# Side-chain swaps in a minibinder against an Elusimicrobiota response regulatory domain

How can a small helical protein cover a greasy surface while also satisfying the polar groups scattered through it? That was the problem posed by this site on a response regulatory domain-containing protein from unclassified Elusimicrobiota, where leucine, isoleucine and phenylalanine side chains lie among amides and charges. All structures and outcomes below came from computational prediction, not measurement, and real binding may differ.

Target sequence: MAEEIKIKVIAVDDDETILDIYETGLAADGYDIKTFFSPKKAKEYFSALKPGEAPHVILMDIMMPGIDGISLMHDIHSMDNTAHVPIIAVSGLSDAATLNDALLFGAMDYMVKPFEMETLEAKIKRAFELAQKRAPKPN

Starting binder, 70 residues: QNFRDFYFELFLKIRNADSPEEREEYERIREEARELLSELLLGDNGEVDYERRDEVSDRLADFFAERLAQ

The two are predicted to dock like this:
């Protein structure tokens, strides 16, 4: 019997429609979802996290203005509490340069808008499973 | 320690380049990195190949260390 854990997801996107889709869709499917419209607000949240409070997966819009999404991704990867948390980059662009940049900045995976919730959830679950492989296993 | 820190550094070097010649050199390195990532990480169907991720990380780190050595 597979152990079912309520996956904690944080999403950062300056598109209110996308945040609403995350909140309603993921919550309905049993995820613990928290959203941030602002990269600044998200950074404040991550900086205040205590040990053990990190999310399991982060959804990050890489098309936010300026370098805010790129800088936030770098900050998350530089903090001991969140450095191991997988980031799924989300974008309305699917060209090779955009995809490759997201992965080169350290995203584990990539999602193109618009997306089906089934596809998004599959990527979330896979990222969660891969992150668990890096943790010590009980004997 | 891994390639993402190098790539962020490269991103900043492009923004802060002192001359068009220096910027073009860093942009060429960026293009090579993008091509290497695509060849190493993406499967036949264009999806990320997670089983190759450790190999890709090592290869990219070596690539950047050689190109960005100071």
């Amino acid at each position: 019997m597979a152990e079912e854990i309520k996956i904690k997801v944080i999403a950062v996107d300056d598109d209110e429609t996308i945040l609403d889709i995350y909140e309603t869709g993921l919550a309905a499917d049993g995820y613990d979802i928290k959203t941030f419209f602002s990269p600044k607000k998200a950074k404040e949240y991550f900086s205040a996290l205590k040990p053990g409070e990190a999310p399991h997966v982060i959804l990050m819009d890489i098309m936010m203005p300026g370098i805010d999404g790129i800088s936030l991704m770098h900050d998350i990867h530089s903090m001991d509490n969140t450095a191991h948390v997988p980031i799924i980059a989300v974008s309305g662009l699917s060209d090779a340069a955009t995809l490759n940049d997201a992965l080169l900045f350290g995203a584990m995976d990539y999602m193109v808008k618009p997306f089906e919730m089934e596809t998004l959830e599959a990527k979330i679950k896979r990222a969660f499973e891969l992150a668990q492989k890096r943790a010590p296993k009980p004997n | 320690q891994n390639f993402r820190d190098f790539y962020f550094e490269l991103f900043l070097k492009i923004r802060n380049a002192d001359s068009p010649e220096e910027r073009e050199e860093y942009e060429r390195i960026r293009e090579e990195a993008r091509e290497l990532l695509s060849e190493l990480l993406l499967g036949d169907n264009g999806e990320v190949d997670y089983e190759r991720r450790d190999e890709v990380s090592d290869r990219l780190a070596d690539f950047f260390a050689e190109r960005l050595a100071q």

In the starting model, the binder's first helix laid Phe3, Tyr7, Phe8 and Phe11 across a target surface that included Ile67, Ile70, His74, Leu104 and Phe105. Its second helix met target residues Asn100, Asp101, Leu103 and Leu104, while the following loop and third helix reached toward target Met108, Asp109 and Arg126. Each trial was built on and compared with the best design so far, called the parent.

## Trial 1: S38D

With S38D in place, the binder was predicted to underperform the parent. Ser38, in the binder's second helix, had only grazed target Asn100, whereas aspartate formed a hydrogen bond to it. Elsewhere, binder Glu47 lost its salt bridge to target Lys123, and binder Arg53 came away from target Met108. The new bond may not have repaid those losses and the cost of stripping water from a carboxylate. The swap was dropped.

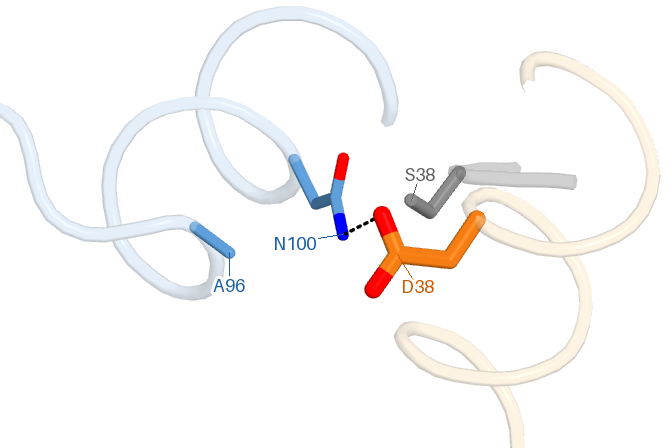
S38D beside target Ala96 and Asn100, with the old side chain in gray, the new one in orange and target residues in blue. Throughout, dashed lines are the polar contacts of just the one model drawn; the description keeps to bonds found in a majority of the models.

## Trial 2: F8M and L41Y

Together, F8M and L41Y were predicted to weaken binding. Methionine in the first helix kept the phenylalanine's contacts with target Ile70 and His74 and also reached Phe105. Tyrosine in the second helix rested on target Leu103, which the leucine had scarcely reached, but binder Arg53 lost target Met108. A flexible chain may have been a poor substitute for a rigid ring, although neither swap could be singled out. Both were discarded.

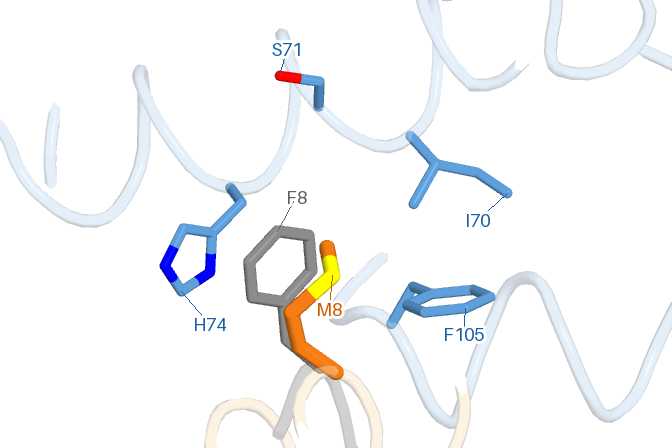
F8M with target Ile70, Ser71, His74 and Phe105.

## Trial 3: F3H and R4S

Versus the parent, the F3H/R4S variant was the stronger predicted binder. Near the start of the first helix, histidine retained the phenylalanine's packing on target Leu104 and added hydrogen bonds to the backbone of Leu103 and Leu104. Serine gave up the arginine's contacts with target His77 and Gly106 and settled against Phe105. The salt bridge from binder Glu47 to target Lys123 was lost. A ring that both packs and hydrogen-bonds offered a plausible explanation, but the gain belonged to the pair, and both were carried forward.

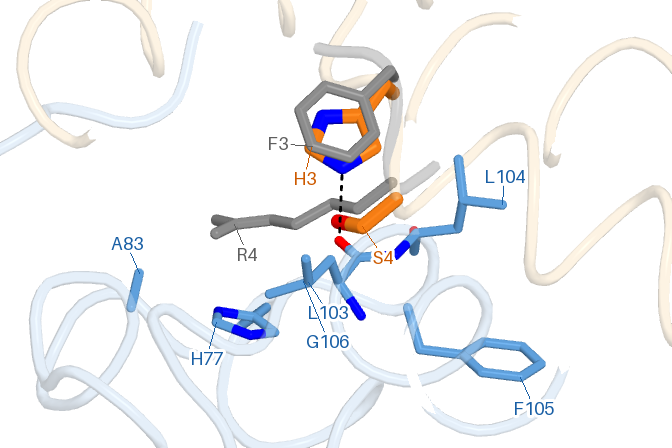
F3H and R4S near target His77, Leu103, Leu104, Phe105 and Gly106.

## Trial 4: S4K and L42E

Predicted affinity for the S4K/L42E variant went down. Lysine reached target His77 and Gly106, as the original arginine had, while still touching Phe105. In the loop, glutamate lost the leucine's light contact with target Asn100 and Leu103. Binder Ser38 gained a hydrogen bond to target Asn100, but binder Arg34 stopped packing on that residue, and binder Tyr50 stopped packing on target Asp109 and Arg126. The lysine's reach apparently failed to offset this loosening, and the parent was retained.

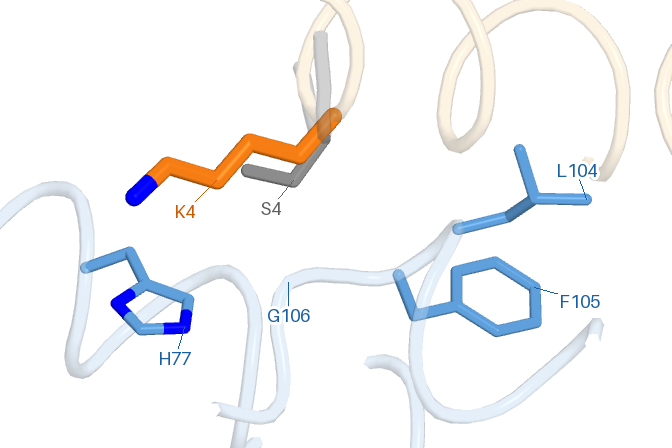
S4K with target His77, Leu104, Phe105 and Gly106.

## Trial 5: Y7E

Carrying Y7E, the binder appeared in the model to fall far behind the parent, and no reliable bound arrangement emerged. Tyr7, in the first helix, had hydrogen-bonded to target Asp101 and packed against Asp101, Leu104 and Phe105. Glutamate removed the ring and presumably put a negative charge next to the aspartate, compromising both roles at once. Tyrosine stayed.

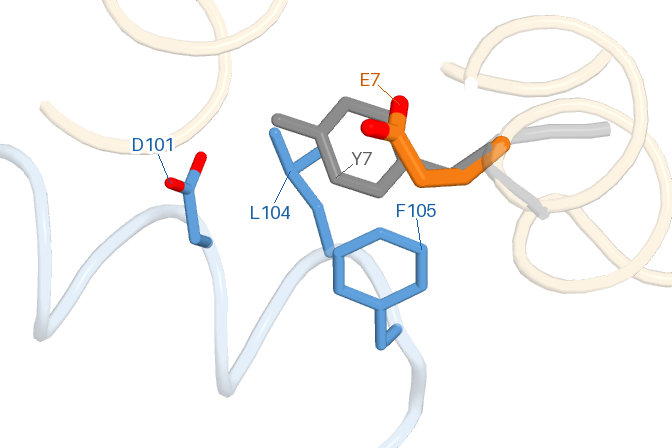
Y7E with target Asp101, Leu104 and Phe105.

## Trial 6: F8Y and E25R

F8Y and E25R together left predicted binding about as it was. Tyrosine lay on target Ile70 and His74 just as phenylalanine had, suggesting room for a hydroxyl there. Position 25, in the second helix, made no lasting target contact with either charge. The parent was left unchanged.

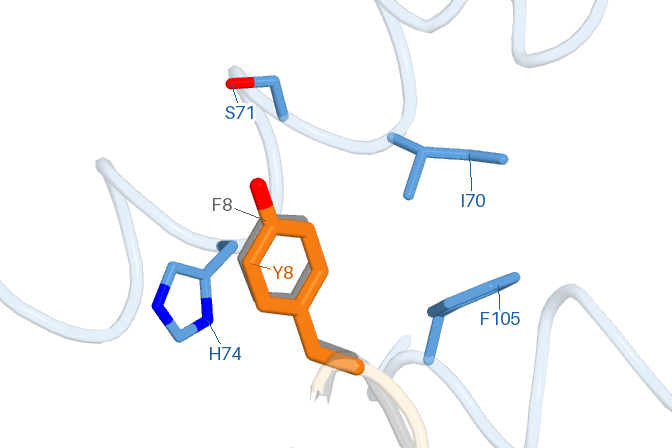
F8Y with target Ile70, Ser71, His74 and Phe105.

## Trial 7: L37K

Relative to the parent, the L37K variant was expected to be a far weaker binder, and it could not be placed on the target with confidence. Leu37, in the second helix, had nestled against target Asn100, Leu103 and Leu104. Lysine probably brought too long a chain, and a charge with no partner, into this close-fitting spot. The swap was rejected.

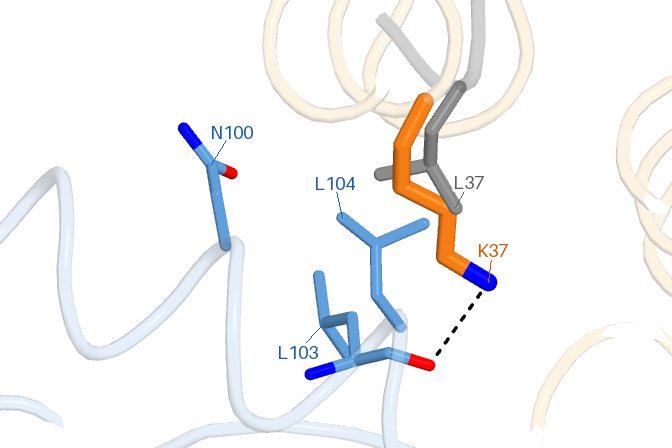
L37K with target Asn100, Leu103 and Leu104.

## Trial 8: G43T

Predicted affinity for the G43T variant went up. Neither glycine nor threonine at this loop position touched the target consistently, so the contacts did not explain the gain. Replacing glycine restricts backbone motion and might have steadied the loop, but that remained conjecture. Thr43 joined the parent.

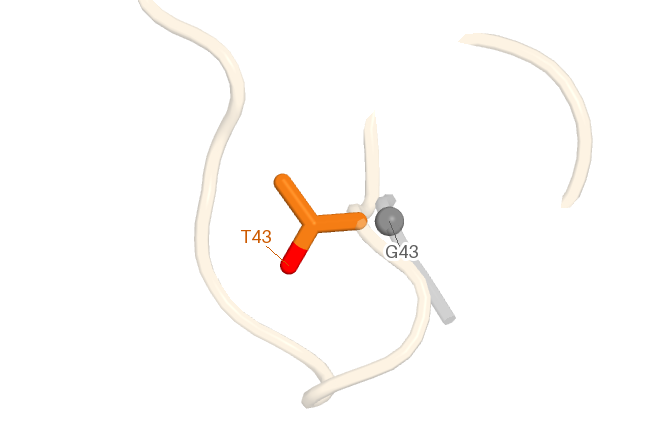
G43T, with no target residue close enough to be drawn.

## Trial 9: D5E

With D5E in place, the binder was computed to roughly match the parent. Asp5, in the first helix, had brushed target His74, while glutamate made no steady contact. Farther along, binder Arg15 came to rest on target Ile67. Lengthening a peripheral acid seemed to matter little, and the swap was not kept.

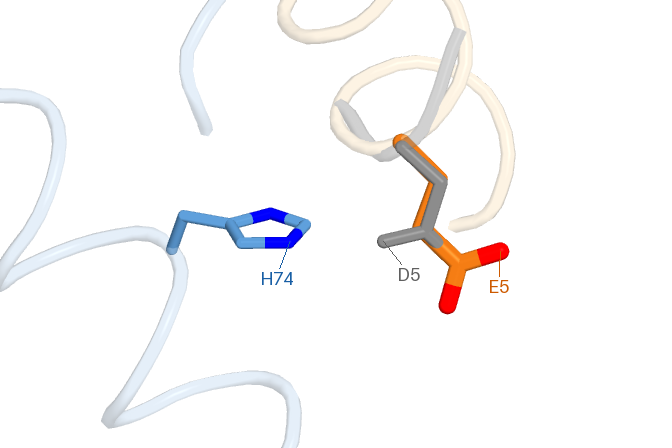
D5E near target His74.

## Trial 10: F11L and L41F

The combination of F11L and L41F weakened predicted binding sharply. Phe11, in the first helix, had spanned target Ile67, Ile70 and Phe105, whereas leucine reached only Phe105. Binder Phe8 also lost target Ile70, and binder Tyr7 no longer packed on target Asp101. Closer packing of the new Phe41 on target Leu103 and a salt bridge from binder Arg30 to target Asp101 did not compensate. The pattern suggested an underfilled hydrophobic patch, though F11L was not tested alone. Neither swap was retained.

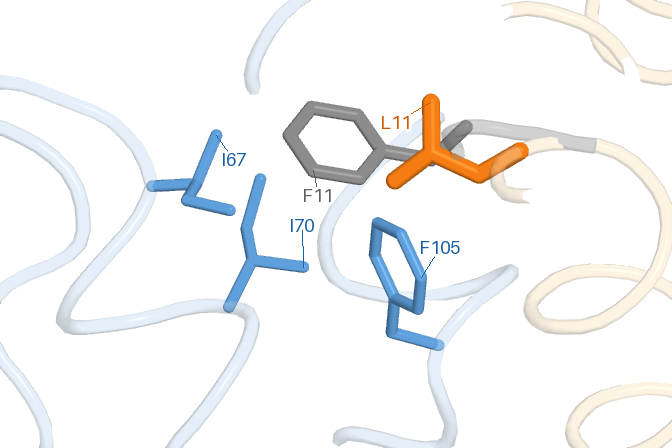
F11L with target Ile67, Ile70 and Phe105.

## Trial 11: H3N and F8S

Against the parent, the H3N/F8S variant was modelled as much the weaker binder. Asparagine lost the histidine's backbone hydrogen bonds to target Leu103 and Leu104 and only skimmed Leu104. Serine abandoned target Ile70 and made glancing contact with His74 and Phe105. Binder Phe11 and Ala33 also lost target Ile70 and Leu104, respectively. Removing both rings probably left the first helix too little surface to seat itself, and the pair was discarded.

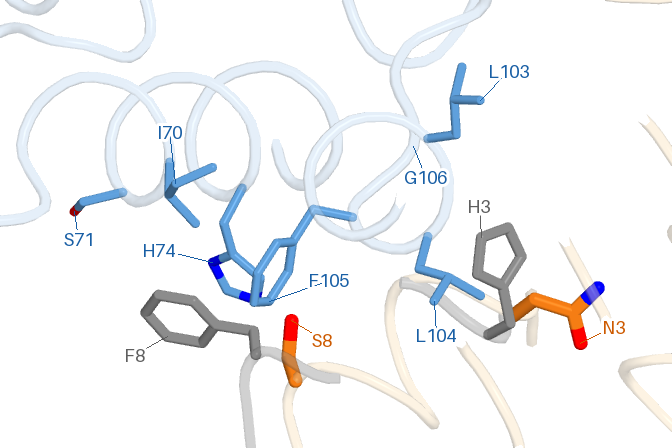
H3N and F8S near target Ile70, His74, Leu103, Leu104 and Phe105.

## Trial 12: Y7E and L37T

Predicted affinity for the Y7E/L37T variant fell steeply, and its position on the target was uncertain. The swaps removed the tyrosine that bonded to target Asp101 and the leucine that lay on target Asn100, Leu103 and Leu104. Because Y7E alone had been similarly damaging, the result said little about threonine. The parent stood.

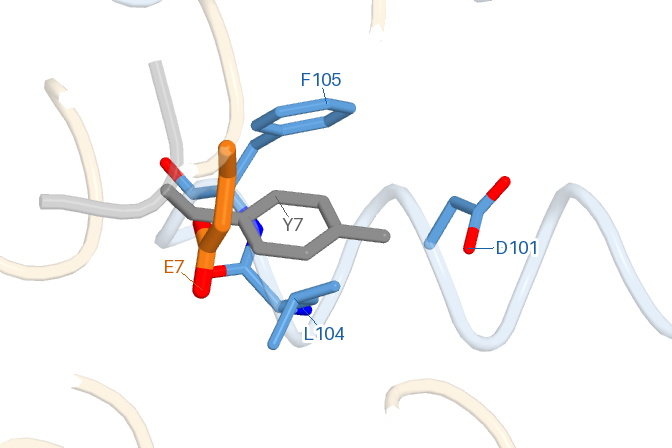
Y7E with target Asp101, Leu104 and Phe105.

## Trial 13: V48W

With V48W in its loop, the binder was expected to bind less well than the parent. Tryptophan packed on target Leu103, as valine had, and found no further partner despite its size. Binder Ser38 gained a hydrogen bond to target Asn100, but binder Tyr50 lost target Arg126. The bulky indole may have nudged the start of the third helix out of place. Valine was kept.

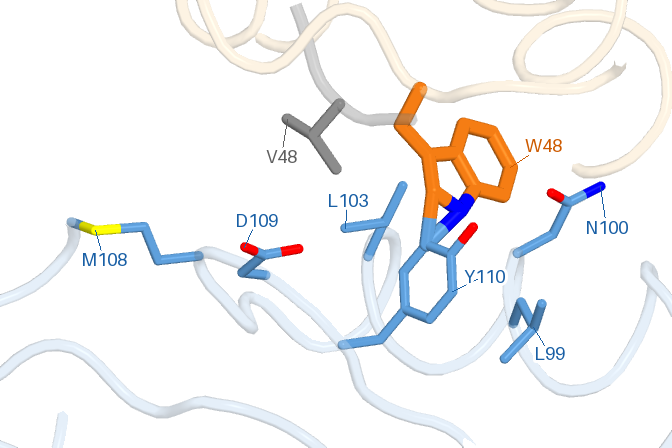
V48W among target Leu99, Asn100, Leu103, Met108, Asp109 and Tyr110.

## Trial 14: Y7V and L42H

Y7V and L42H were predicted to weaken binding greatly, leaving no dependable model of the complex. Valine could neither hydrogen-bond to target Asp101 nor offer a broad face to Leu104 and Phe105. Leu42 had only lightly touched target Asn100 and Leu103, so loss of the tyrosine was the likelier cause, although the effects were not separated. Both swaps were dropped.

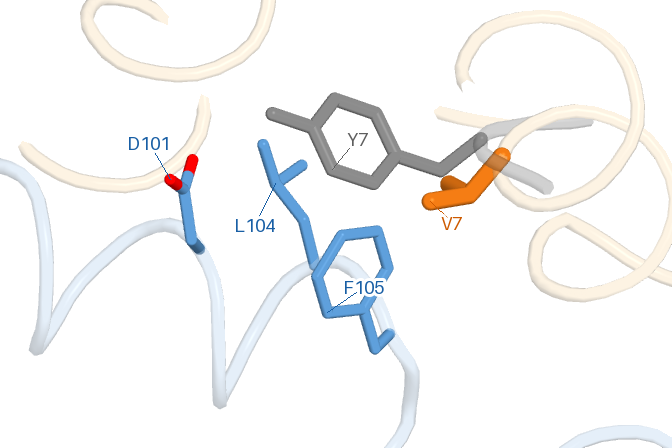
Y7V with target Asp101, Leu104 and Phe105.

## Trial 15: L37F

Compared with the parent, the L37F variant was a far weaker binder by prediction. Phenylalanine still touched target Leu103 and Leu104 but lost Asn100. Binder Arg34 also lost its packing and backbone hydrogen bond with target Asn100, and binder Ala33 left target Leu104, while binder Arg15 gained target Ile67. The ring probably wedged the second helix away from the surface. It was not adopted.

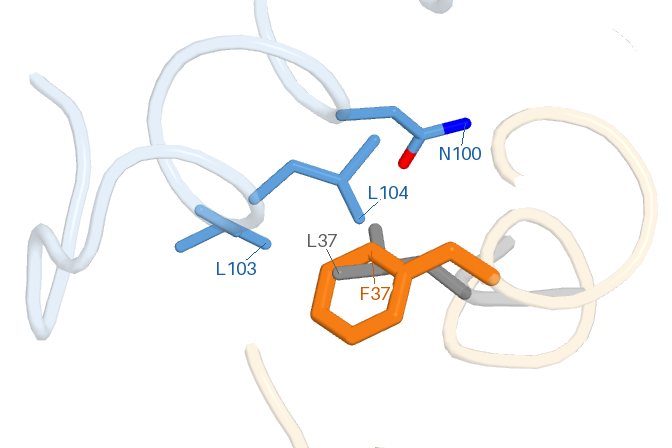
L37F with target Asn100, Leu103 and Leu104.

## Trial 16: L37F and L42Y

Predicted affinity for the L37F/L42Y variant dropped far below the parent's. Unlike the loop leucine, tyrosine hydrogen-bonded to target Asn100 and packed on Tyr110, and binder Arg53 gained a hydrogen bond to the backbone of target Met108. Yet binder positions 33, 34 and 37 suffered the same losses as with L37F alone. New contacts at the edge evidently could not rescue a poorly seated helix, and the parent remained.

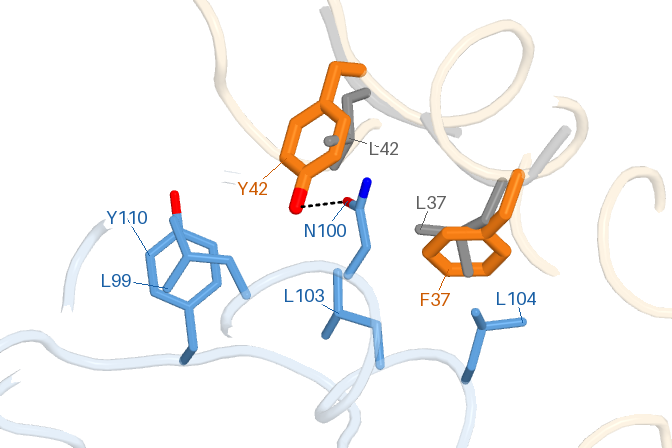
L37F and L42Y with target Leu99, Asn100, Leu103, Leu104 and Tyr110.

## Trial 17: L37E and L42A

With L37E and L42A in place, the binder appeared computationally to trail the parent by a wide margin, with no trustworthy docking position. Glutamate would have placed a charge against target Leu103 and Leu104, while alanine shortened a side chain that had only grazed target Asn100 and Leu103. Burial of charge, as suspected for L37K, was the more plausible fault. Neither swap was kept.

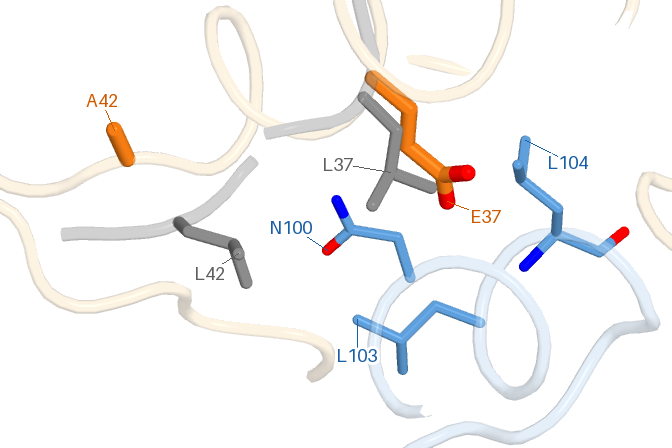
L37E and L42A, laid onto the parent's pose, with target Asn100, Leu103 and Leu104.

## Trial 18: F8Y and L37N

F8Y and L37N together strengthened predicted binding. Tyrosine preserved the packing on target Ile70 and His74. Asparagine gave up the leucine's contact with target Leu103, kept Leu104 and hydrogen-bonded to Asn100. A backbone hydrogen bond to target Asn100 appeared at binder Ser38 as the one at Arg34 disappeared, and binder Ala33 lost target Leu104.

Asparagine is neutral and close to leucine in shape, so it could plausibly pair with the target's amide without the charge or bulk of lysine, glutamate or phenylalanine. The unchanged outcome for F8Y alongside E25R pointed toward L37N as the contributor, but did not isolate it. Both swaps were carried forward.

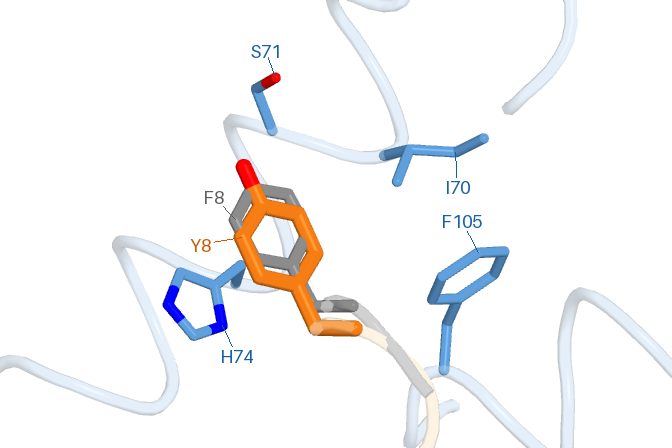
F8Y with target Ile70, Ser71, His74 and Phe105.

## Trial 19: S38Q and E51D

Versus the parent, the S38Q/E51D variant was predicted to be about an equally good binder. Glutamine kept the backbone hydrogen bond to target Asn100 and added another through its side chain, perhaps too exposed to water to yield a net gain. Position 51, in the third helix, stayed clear of the target with either acid. The parent was retained.

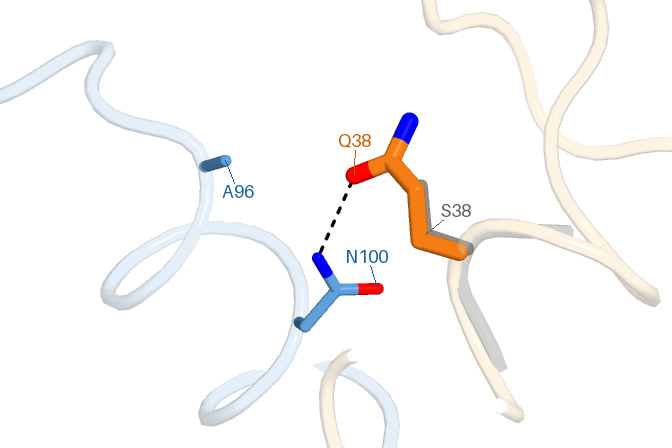
S38Q beside target Ala96 and Asn100.

## The final design

The best design was that of trial 18, carrying F3H, R4S, F8Y, L37N and G43T. Its interface was modelled with confidence, and its predicted binding far exceeded that of the starting design.

Final binder: QNHSDFYYELFLKIRNADSPEEREEYERIREEARELNSELLLTDNGEVDYERRDEVSDRLADFFAERLAQ

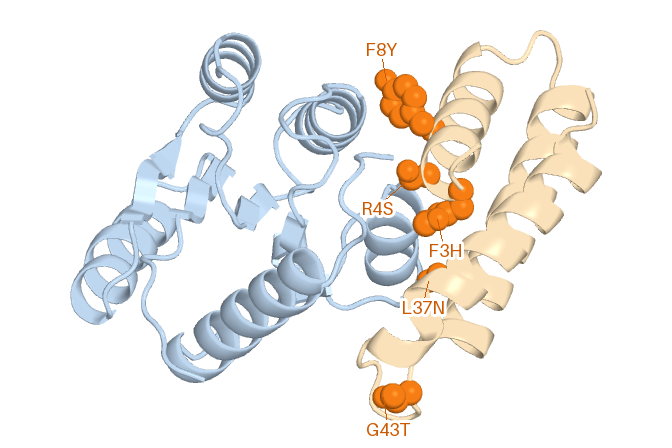
The final complex, with the target in pale blue, the binder in pale orange and side chains that differ from the start as orange spheres.

## What this target wants from a binder

The predictions favored a row of rings along the binder's first helix. Tyr7 covered target Leu104 and Phe105 while bonding to Asp101, phenylalanine or tyrosine at position 8 lay on target Ile70 and His74, and Phe11 spanned target Ile67, Ile70 and Phe105. Histidine at position 3, introduced with a small serine beside it, combined packing on target Leu104 with a bond to the target backbone.

On the second helix, the predictions favored a compact, uncharged side chain at position 37, with asparagine bonding to target Asn100 in the best design. Binder Arg34 supplied a salt bridge to target Asp101. Beyond that helix, valine was preferred to tryptophan at position 48, beside the binder's Tyr50 and its contacts with target Asp109, Arg126 and Leu130. Threonine was preferred to glycine at position 43, for reasons the contacts did not reveal.

The models disfavored variants that replaced the first helix's rings with smaller or non-aromatic side chains, put an acid at position 7, or brought charge or an aromatic ring to position 37. Extra contacts at the rim, including hydrogen bonds from positions 38 and 42, did not by themselves signal better predicted binding, particularly when existing packing was lost.